Minibinder mutants against a helix-turn-helix transcriptional regulator

Target, a helix-turn-helix transcriptional regulator: MRQRRYKSYELGTGCGVEACLEVIGSKWKGVILHQLMTHGVLRFNEIQRLKPDLSPRILTAQLRELESDGVIDRKVYPVVPPKVEYSLSKTGESLKPLIQSMQDWGDAHLLRTNAPVKPRTKATPTAIAAG

Starting binder: SDYLDKLIRDPDLDDGFRDILLIIKRFFRRQMRKAKGLSKDERRKVFRRILRQVREFMDDNGYTAADYERVAAALAADAAADDDDDDD

Predicted structure:
Amino acid sequence: MRQRRYKSYELGTGCGVEACLEVIGSKWKGVILHQLMTHGVLRFNEIQRLKPDLSPRILTAQLRELESDGVIDRKVYPVVPPKVEYSLSKTGESLKPLIQSMQDWGDAHLLRTNAPVKPRTKATPTAIAAG
Amino acid sequence: SDYLDKLIRDPDLDDGFRDILLIIKRFFRRQMRKAKGLSKDERRKVFRRILRQVREFMDDNGYTAADYERVAAALAADAAADDDDDDD
């Protein structure tokens, strides 16, 4: 049963930005969604290894809220030992363009220092190390 | 006789942890059912293996050694109670 957390939306007076922020408006929720978008299916410890700064307590709470809001799926596999996996739901898949736009903006405006470090002499990119 | 169920029913327990305990309960019951008919020494070995698997599962889901010890104690208490009276 999905919780009703969107009071402005229920009253028909809220805007879509408010509704979206009710669902993804935490630093870590956007990051988790991006990790699931990038890797497809992840276990708890895999998410934490990708983001070591994300404490287990916070990750647990964020995953539970994302699941409750219907944007991720939590799947339990009856293997030995049991395995729990997370992935984007259909609703979560519809958020991909938004998450991509957040990444594009961040790359363009906050990570710019990577580009001017060296004039792009483009010395053979490390791609030649492809073995 | 149902010490793990006491943990699961604790109203202060985090819902995420409760979900993990429900998975552990089902796993534990299935594995111990498969061990019926083994000698007591063999059942003890099976029980220790199950506890290692529970620890791996809990660690994989971000739970601490202290969390595991609470669960392991409950499973051990349930196993001891079942050996006494409730072995139907």
């Amino acid at each position: 049963m999905r919780q009703r957390r969107y009071k402005s939306y229920e009253l028909g007076t809220g805007c879509g930005v408010e509704a979206c922020l009710e669902v993804i408006g935490s630093k870590w929720k956007g990051v988790i969604l991006h990790q699931l978008m990038t890797h497809g299916v992840l276990r708890f410890n895999e998410i934490q290894r990708l983001k070591p700064d994300l404490s287990p307590r916070i990750l647990t709470a964020q995953l539970r809220e994302l699941e409750s809001d219907g944007v991720i799926d939590r799947k339990v596999y009856p293997v030995v030992p049991p395995k729990v996996e997370y992935s984007l739901s259909k609703t979560g898949e519809s958020l991909k363009p938004l998450i991509q736009s957040m990444q594009d903006w961040g790359d363009a405006h906050l990570l710019r220092t990577n580009a001017p470090v060296k004039p792009r002499t483009k010395a053979t990119p490390t791609a030649i190390a492809a073995g | 006789s149902d010490y793990l169920d006491k943990l699961i029913r604790d109203p202060d327990l985090d819902d995420g942890f409760r979900d993990i305990l429900l998975i552990i309960k089902r796993f534990f019951r299935r594995q111990m059912r498969k061990a019926k008919g083994l000698s007591k020494d063999e059942r003890r070995k099976v029980f220790r293996r199950i506890l290692r698997q529970v620890r791996e599962f809990m660690d994989d889901n971000g739970y601490t050694a202290a969390d595991y010890e609470r669960v392991a104690a409950a499973l051990a208490a349930d196993a001891a109670a079942d050996d006494d009276d409730d072995d139907d």

Every structure and binding outcome here comes from computation, not experiment.

The first mutant, F27L+D60K, ranks far worse than its parent, the starting binder. In the parent, Phe27 rests against target Val80, Pro81 and Pro82, while Asp60 forms a salt bridge with target Arg43 and a backbone hydrogen bond with target Asn45. The mutant cannot be placed reliably. Lysine may repel the arginine, and leucine may cover less of the nonpolar loop.

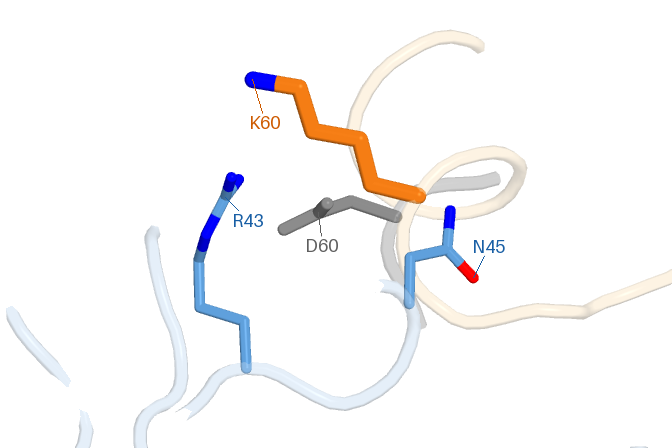
D60K overlaid on the parent's pose, with the old side chain gray, the new one orange, and target Arg43 and Asn45 blue. In every panel, a dashed line is a polar contact in that particular model; the description keeps to bonds found in a majority of the models.

I23L+Y63N is expected to reduce affinity. Binder Ile23, on helix 2, sits against target Val76 and Pro82, whereas the binder's loop residue Tyr63 only grazes target Thr60. The new contacts are uncertain. Leucine is similarly hydrophobic, so shape could matter at 23, though the tyrosine loss may contribute.

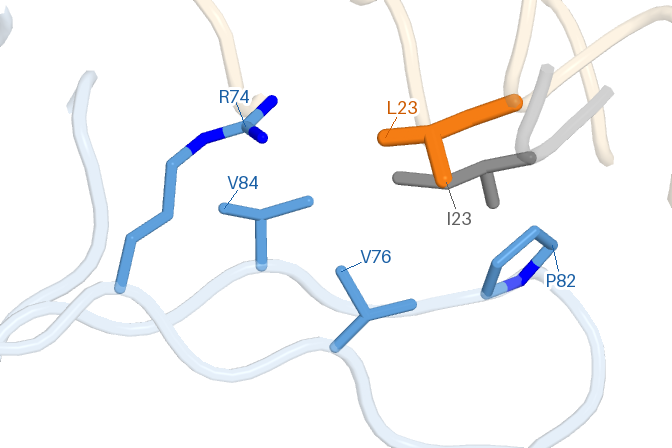
I23L among target Arg74, Val76, Pro82 and Val84.

With D14G+I23W+D59L, the design ranks far worse, and no convincing complex emerges. Glycine removes the charge that pairs binder Asp14 with target Arg64, and tryptophan may crowd target Val76 and Pro82. Binder Asp59 has a backbone hydrogen bond to target Asn45, so leucine's effect is harder to infer.

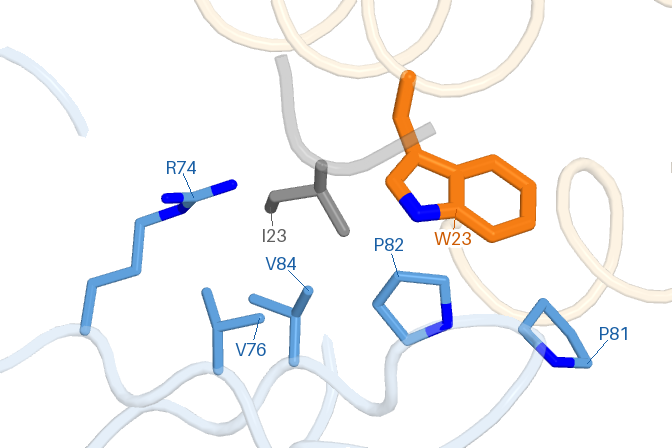
I23W with target Arg74, Val76, Pro81, Pro82 and Val84.

I20A+D60M is expected to reduce affinity sharply. Binder Ile20 hardly reaches target Arg74, but methionine cannot replace the salt bridge from binder Asp60 to target Arg43. The binding mode is unresolved; losing that charge is one plausible cause, and looser packing around the small alanine another.

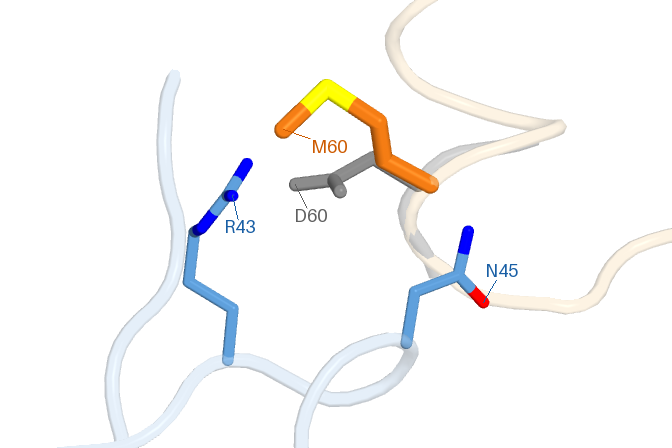
D60M overlaid on the parent's pose, beside target Arg43 and Asn45.

The D14N+F27V mutant ranks worse and has no dependable placement. Asparagine neutralizes a partner of target Arg64, and valine probably reaches less of target Val80, Pro81 and Pro82 than the binder's phenylalanine ring does. Valine is also less suited to a helix.

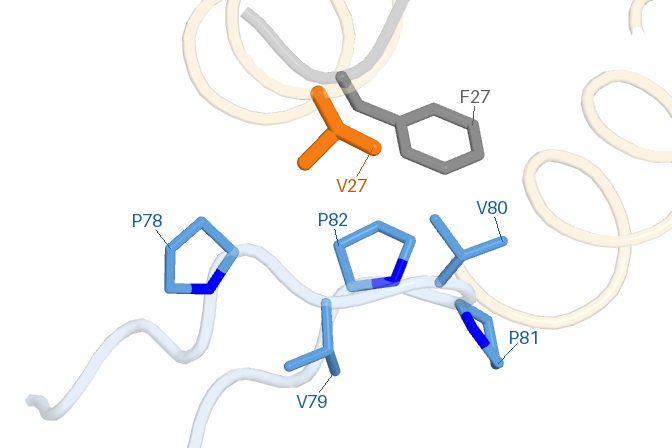
F27V facing the target loop from Pro78 to Pro82.

R49K+Q53N ranks better and becomes the parent. Both swaps lie on binder helix 3, where position 49 has no lasting target contact before or after. Binder Gln53 only brushes target Val80 and Pro81, while the shorter Asn53 settles against that proline, which binder Phe27 gives up. The shorter amide may fit this loop better, but the swaps are not tested separately.

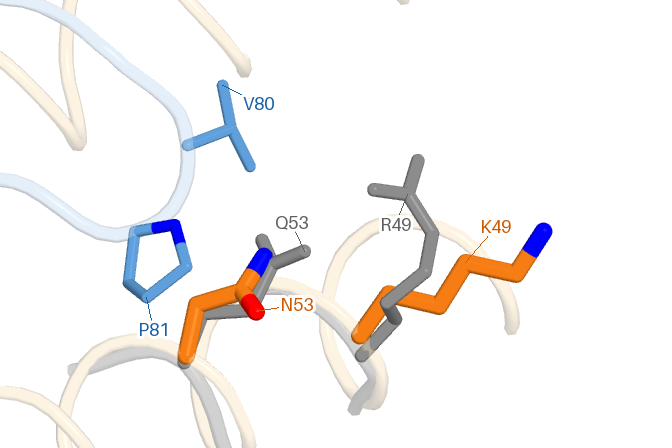
Q53N and R49K, with target Val80 and Pro81.

Against this new parent, D14Q+D15N+Y63H ranks far worse. Binder Asp14 and Tyr63 now both just skim target Thr60, but binder Asp15 lies against target Arg64 and forms a salt bridge with it. Neutralizing Asp15 is the likeliest cause, although the mutant's contacts cannot be established.

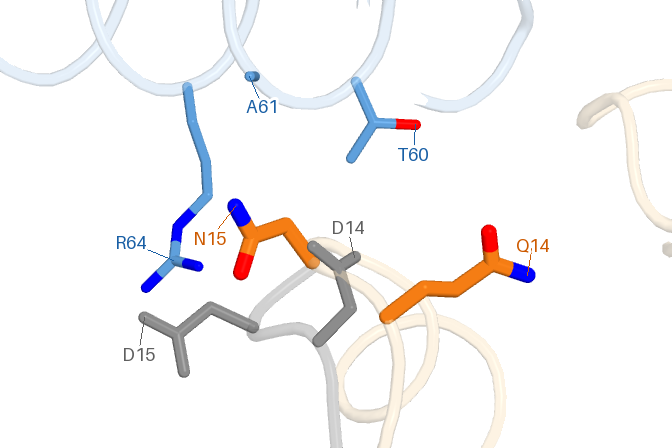
D15N and D14Q near target Thr60, Ala61 and Arg64.

D15Q+I20W+R30W is expected to reduce affinity greatly, and gives no trustworthy complex. Binder position 15 again loses its charge opposite target Arg64. Binder Ile20 and Arg30 only graze target Arg74 and Pro78, respectively, and tryptophans there may be hard to accommodate.

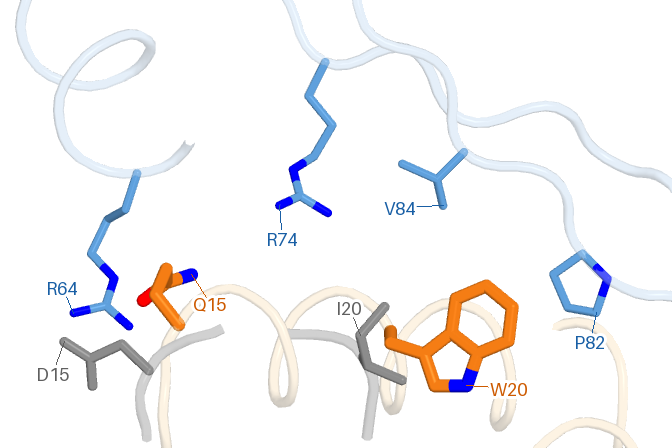
D15Q and I20W with target Arg64, Arg74, Pro82 and Val84.

For D15N+G62S, the ranking is far worse and the placement uncertain. Asparagine keeps the size of binder Asp15 but cannot form its salt bridge. Binder Gly62, in a loop, lightly touches target Phe44, Asn45, Gln48 and Pro56, where even serine might crowd the surface or alter the turn.

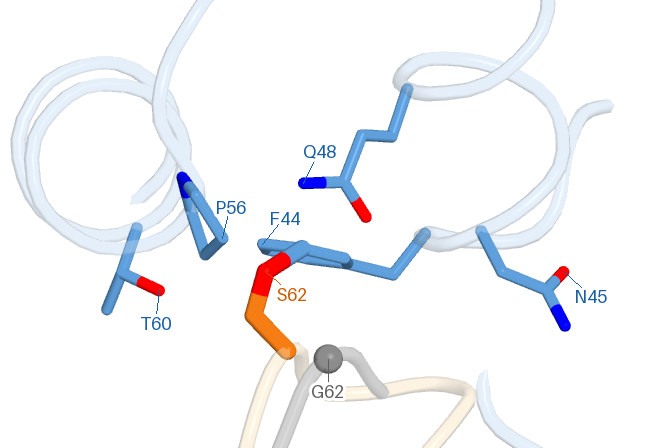
G62S beside target Phe44, Asn45, Gln48, Pro56 and Thr60.

F57V+D59Y ranks far worse. Binder Phe57, on helix 3, covers target Pro82 and Val84, a nonpolar patch that valine is probably too short to span. Tyrosine adds bulk beside the backbone hydrogen bond to target Asn45. Neither new residue can be located reliably against the target.

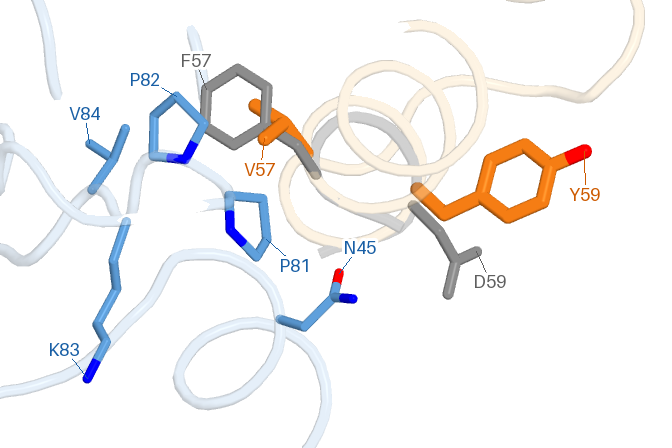
F57V and D59Y with target Asn45, Pro81, Pro82, Lys83 and Val84.

D15W+D19Y+F57L is expected to reduce affinity substantially, leaving no clear binding mode. In this parent, Asp15 and Asp19 both pair with target Arg64, and the aromatic replacements remove both charges. Leucine may also cover target Pro82 and Val84 less fully than binder Phe57.

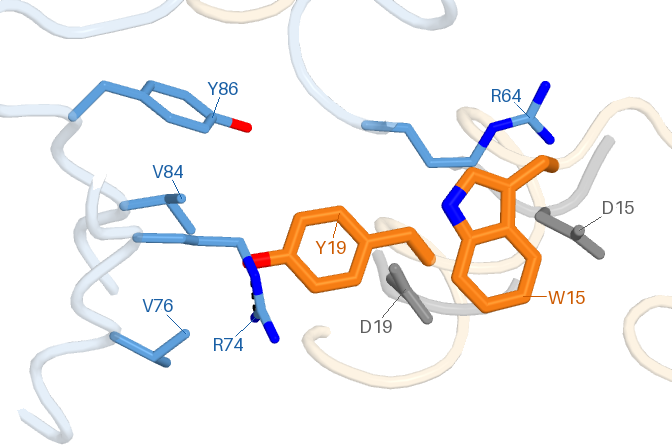
D19Y and D15W with target Arg64, Arg74, Val76, Val84 and Tyr86.

Combining F27L+G62F gives a far worse ranking and no credible complex. The binder loses its ring against target Val80 and Pro82 and gains one near target Phe44 and Asn45. Lost packing, new crowding or both could be responsible.

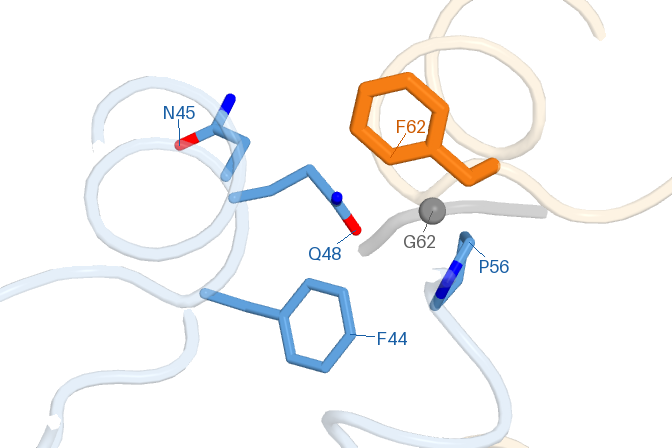
G62F near target Phe44, Asn45, Gln48 and Pro56.

Q31E+E56V is expected to enhance affinity, and both swaps are carried forward. Binder residue 31 still just brushes target Val80, and residue 56 still lies against target Pro81, while binder Arg30 gains packing with target Pro78. Valine may suit the nonpolar proline ring better than glutamate does, though neither swap is isolated.

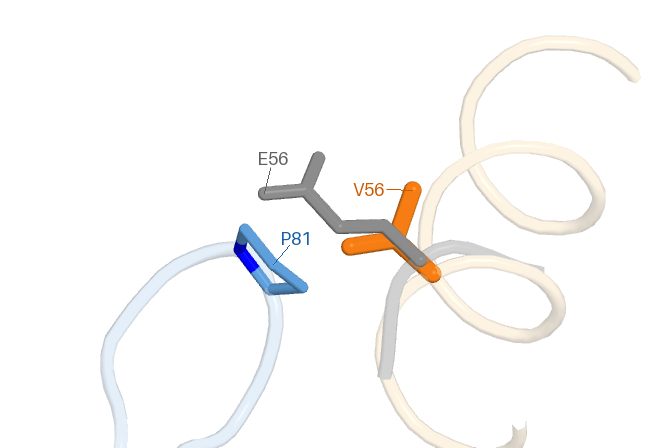
E56V next to target Pro81.

The D2K+I50L+V71A mutant ranks better and takes over as parent. These positions, on binder helices 1, 3 and 4, make no persistent target contact in either form. Binder Glu31 now rests against target Val80, perhaps through a shift in the helices, but the swapped residues' contacts do not explain the gain.

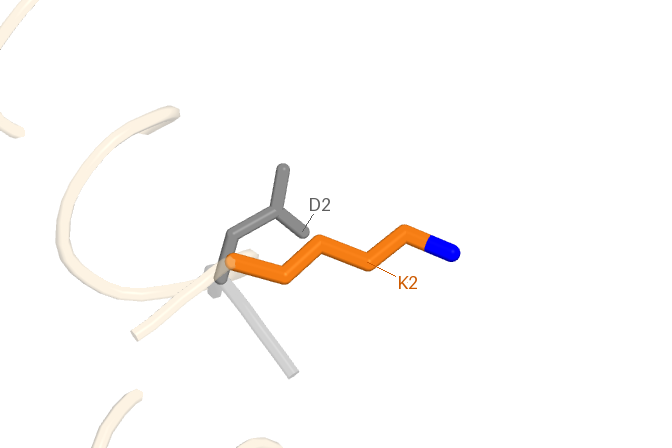
D2K, with no target residue close enough to be drawn.

I23W+R30M+N61G ranks far worse, with the binder's position unresolved. In the parent, Ile23 meets target Val76, Arg30 meets target Pro78, and Asn61 skims target Phe44, Asn45 and Val84. Tryptophan may overfill the first site, methionine may alter the second, and glycine could loosen the end of helix 3.

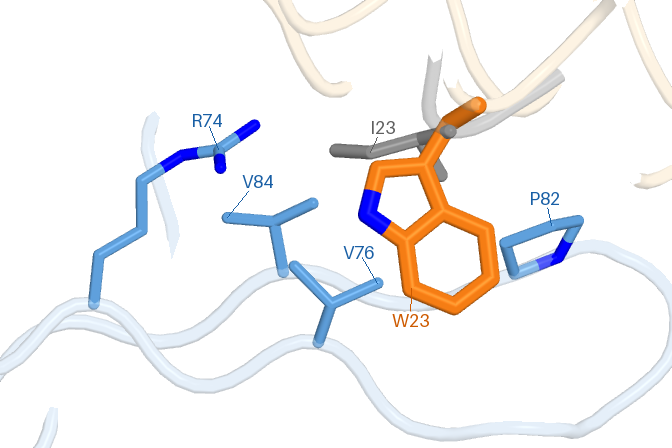
I23W with target Arg74, Val76, Pro82 and Val84.

D19W+F27W is expected to reduce affinity by a wide margin. Binder residue 19 trades its salt bridge with target Arg64 for packing against target Arg74. Binder Trp27 keeps target Val80 and Pro82, adds Pro78 and hydrogen-bonds to the Val79 backbone, while binder Glu31 loses its packing with target Val80. The added contacts apparently do not make up for those lost.

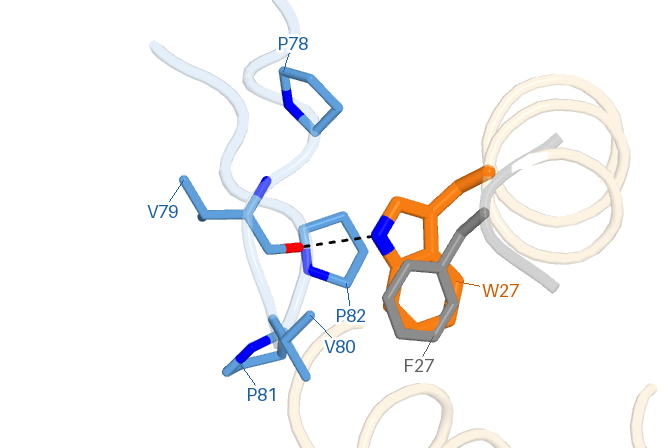
F27W against the target loop from Pro78 to Pro82.

The best design overall carries D2K+Q31E+R49K+I50L+Q53N+E56V+V71A. It ranks far better than the starting binder, and its interface is predicted with confidence.

Final binder: SKYLDKLIRDPDLDDGFRDILLIIKRFFRREMRKAKGLSKDERRKVFRKLLRNVRVFMDDNGYTAADYERAAAALAADAAADDDDDDD

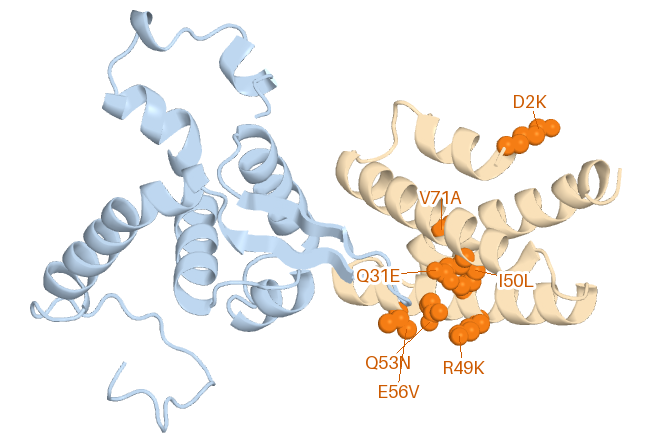
The final complex, with the target pale blue, the binder pale orange and side chains that differ from the start as orange spheres.

Against this target, the predictions favor acidic side chains facing the arginines and well-fitted nonpolar ones along the stretch rich in valine and proline. Binder Asp15 and Asp19 pair with target Arg64, and binder Asp60 with target Arg43, while binder Asp59 and Asp60 make backbone hydrogen bonds with target Asn45. For packing, the binder uses Ile23 on target Val76, Phe27 on target Val80 and Pro82, and Phe57 on target Pro82 and Val84. Around these, binder Arg30 meets target Pro78, binder Glu31 meets target Val80, and the binder's short Asn53 meets target Val80 and Pro81.

The predicted gains come with swaps at this rim or away from the interface. The predictions disfavor mutants that remove the arginine-facing acids, reshape binder Ile23, Phe27 or Phe57, or give binder Gly62 a side chain. Because every mutant combines swaps, each preference at a single position remains an inference.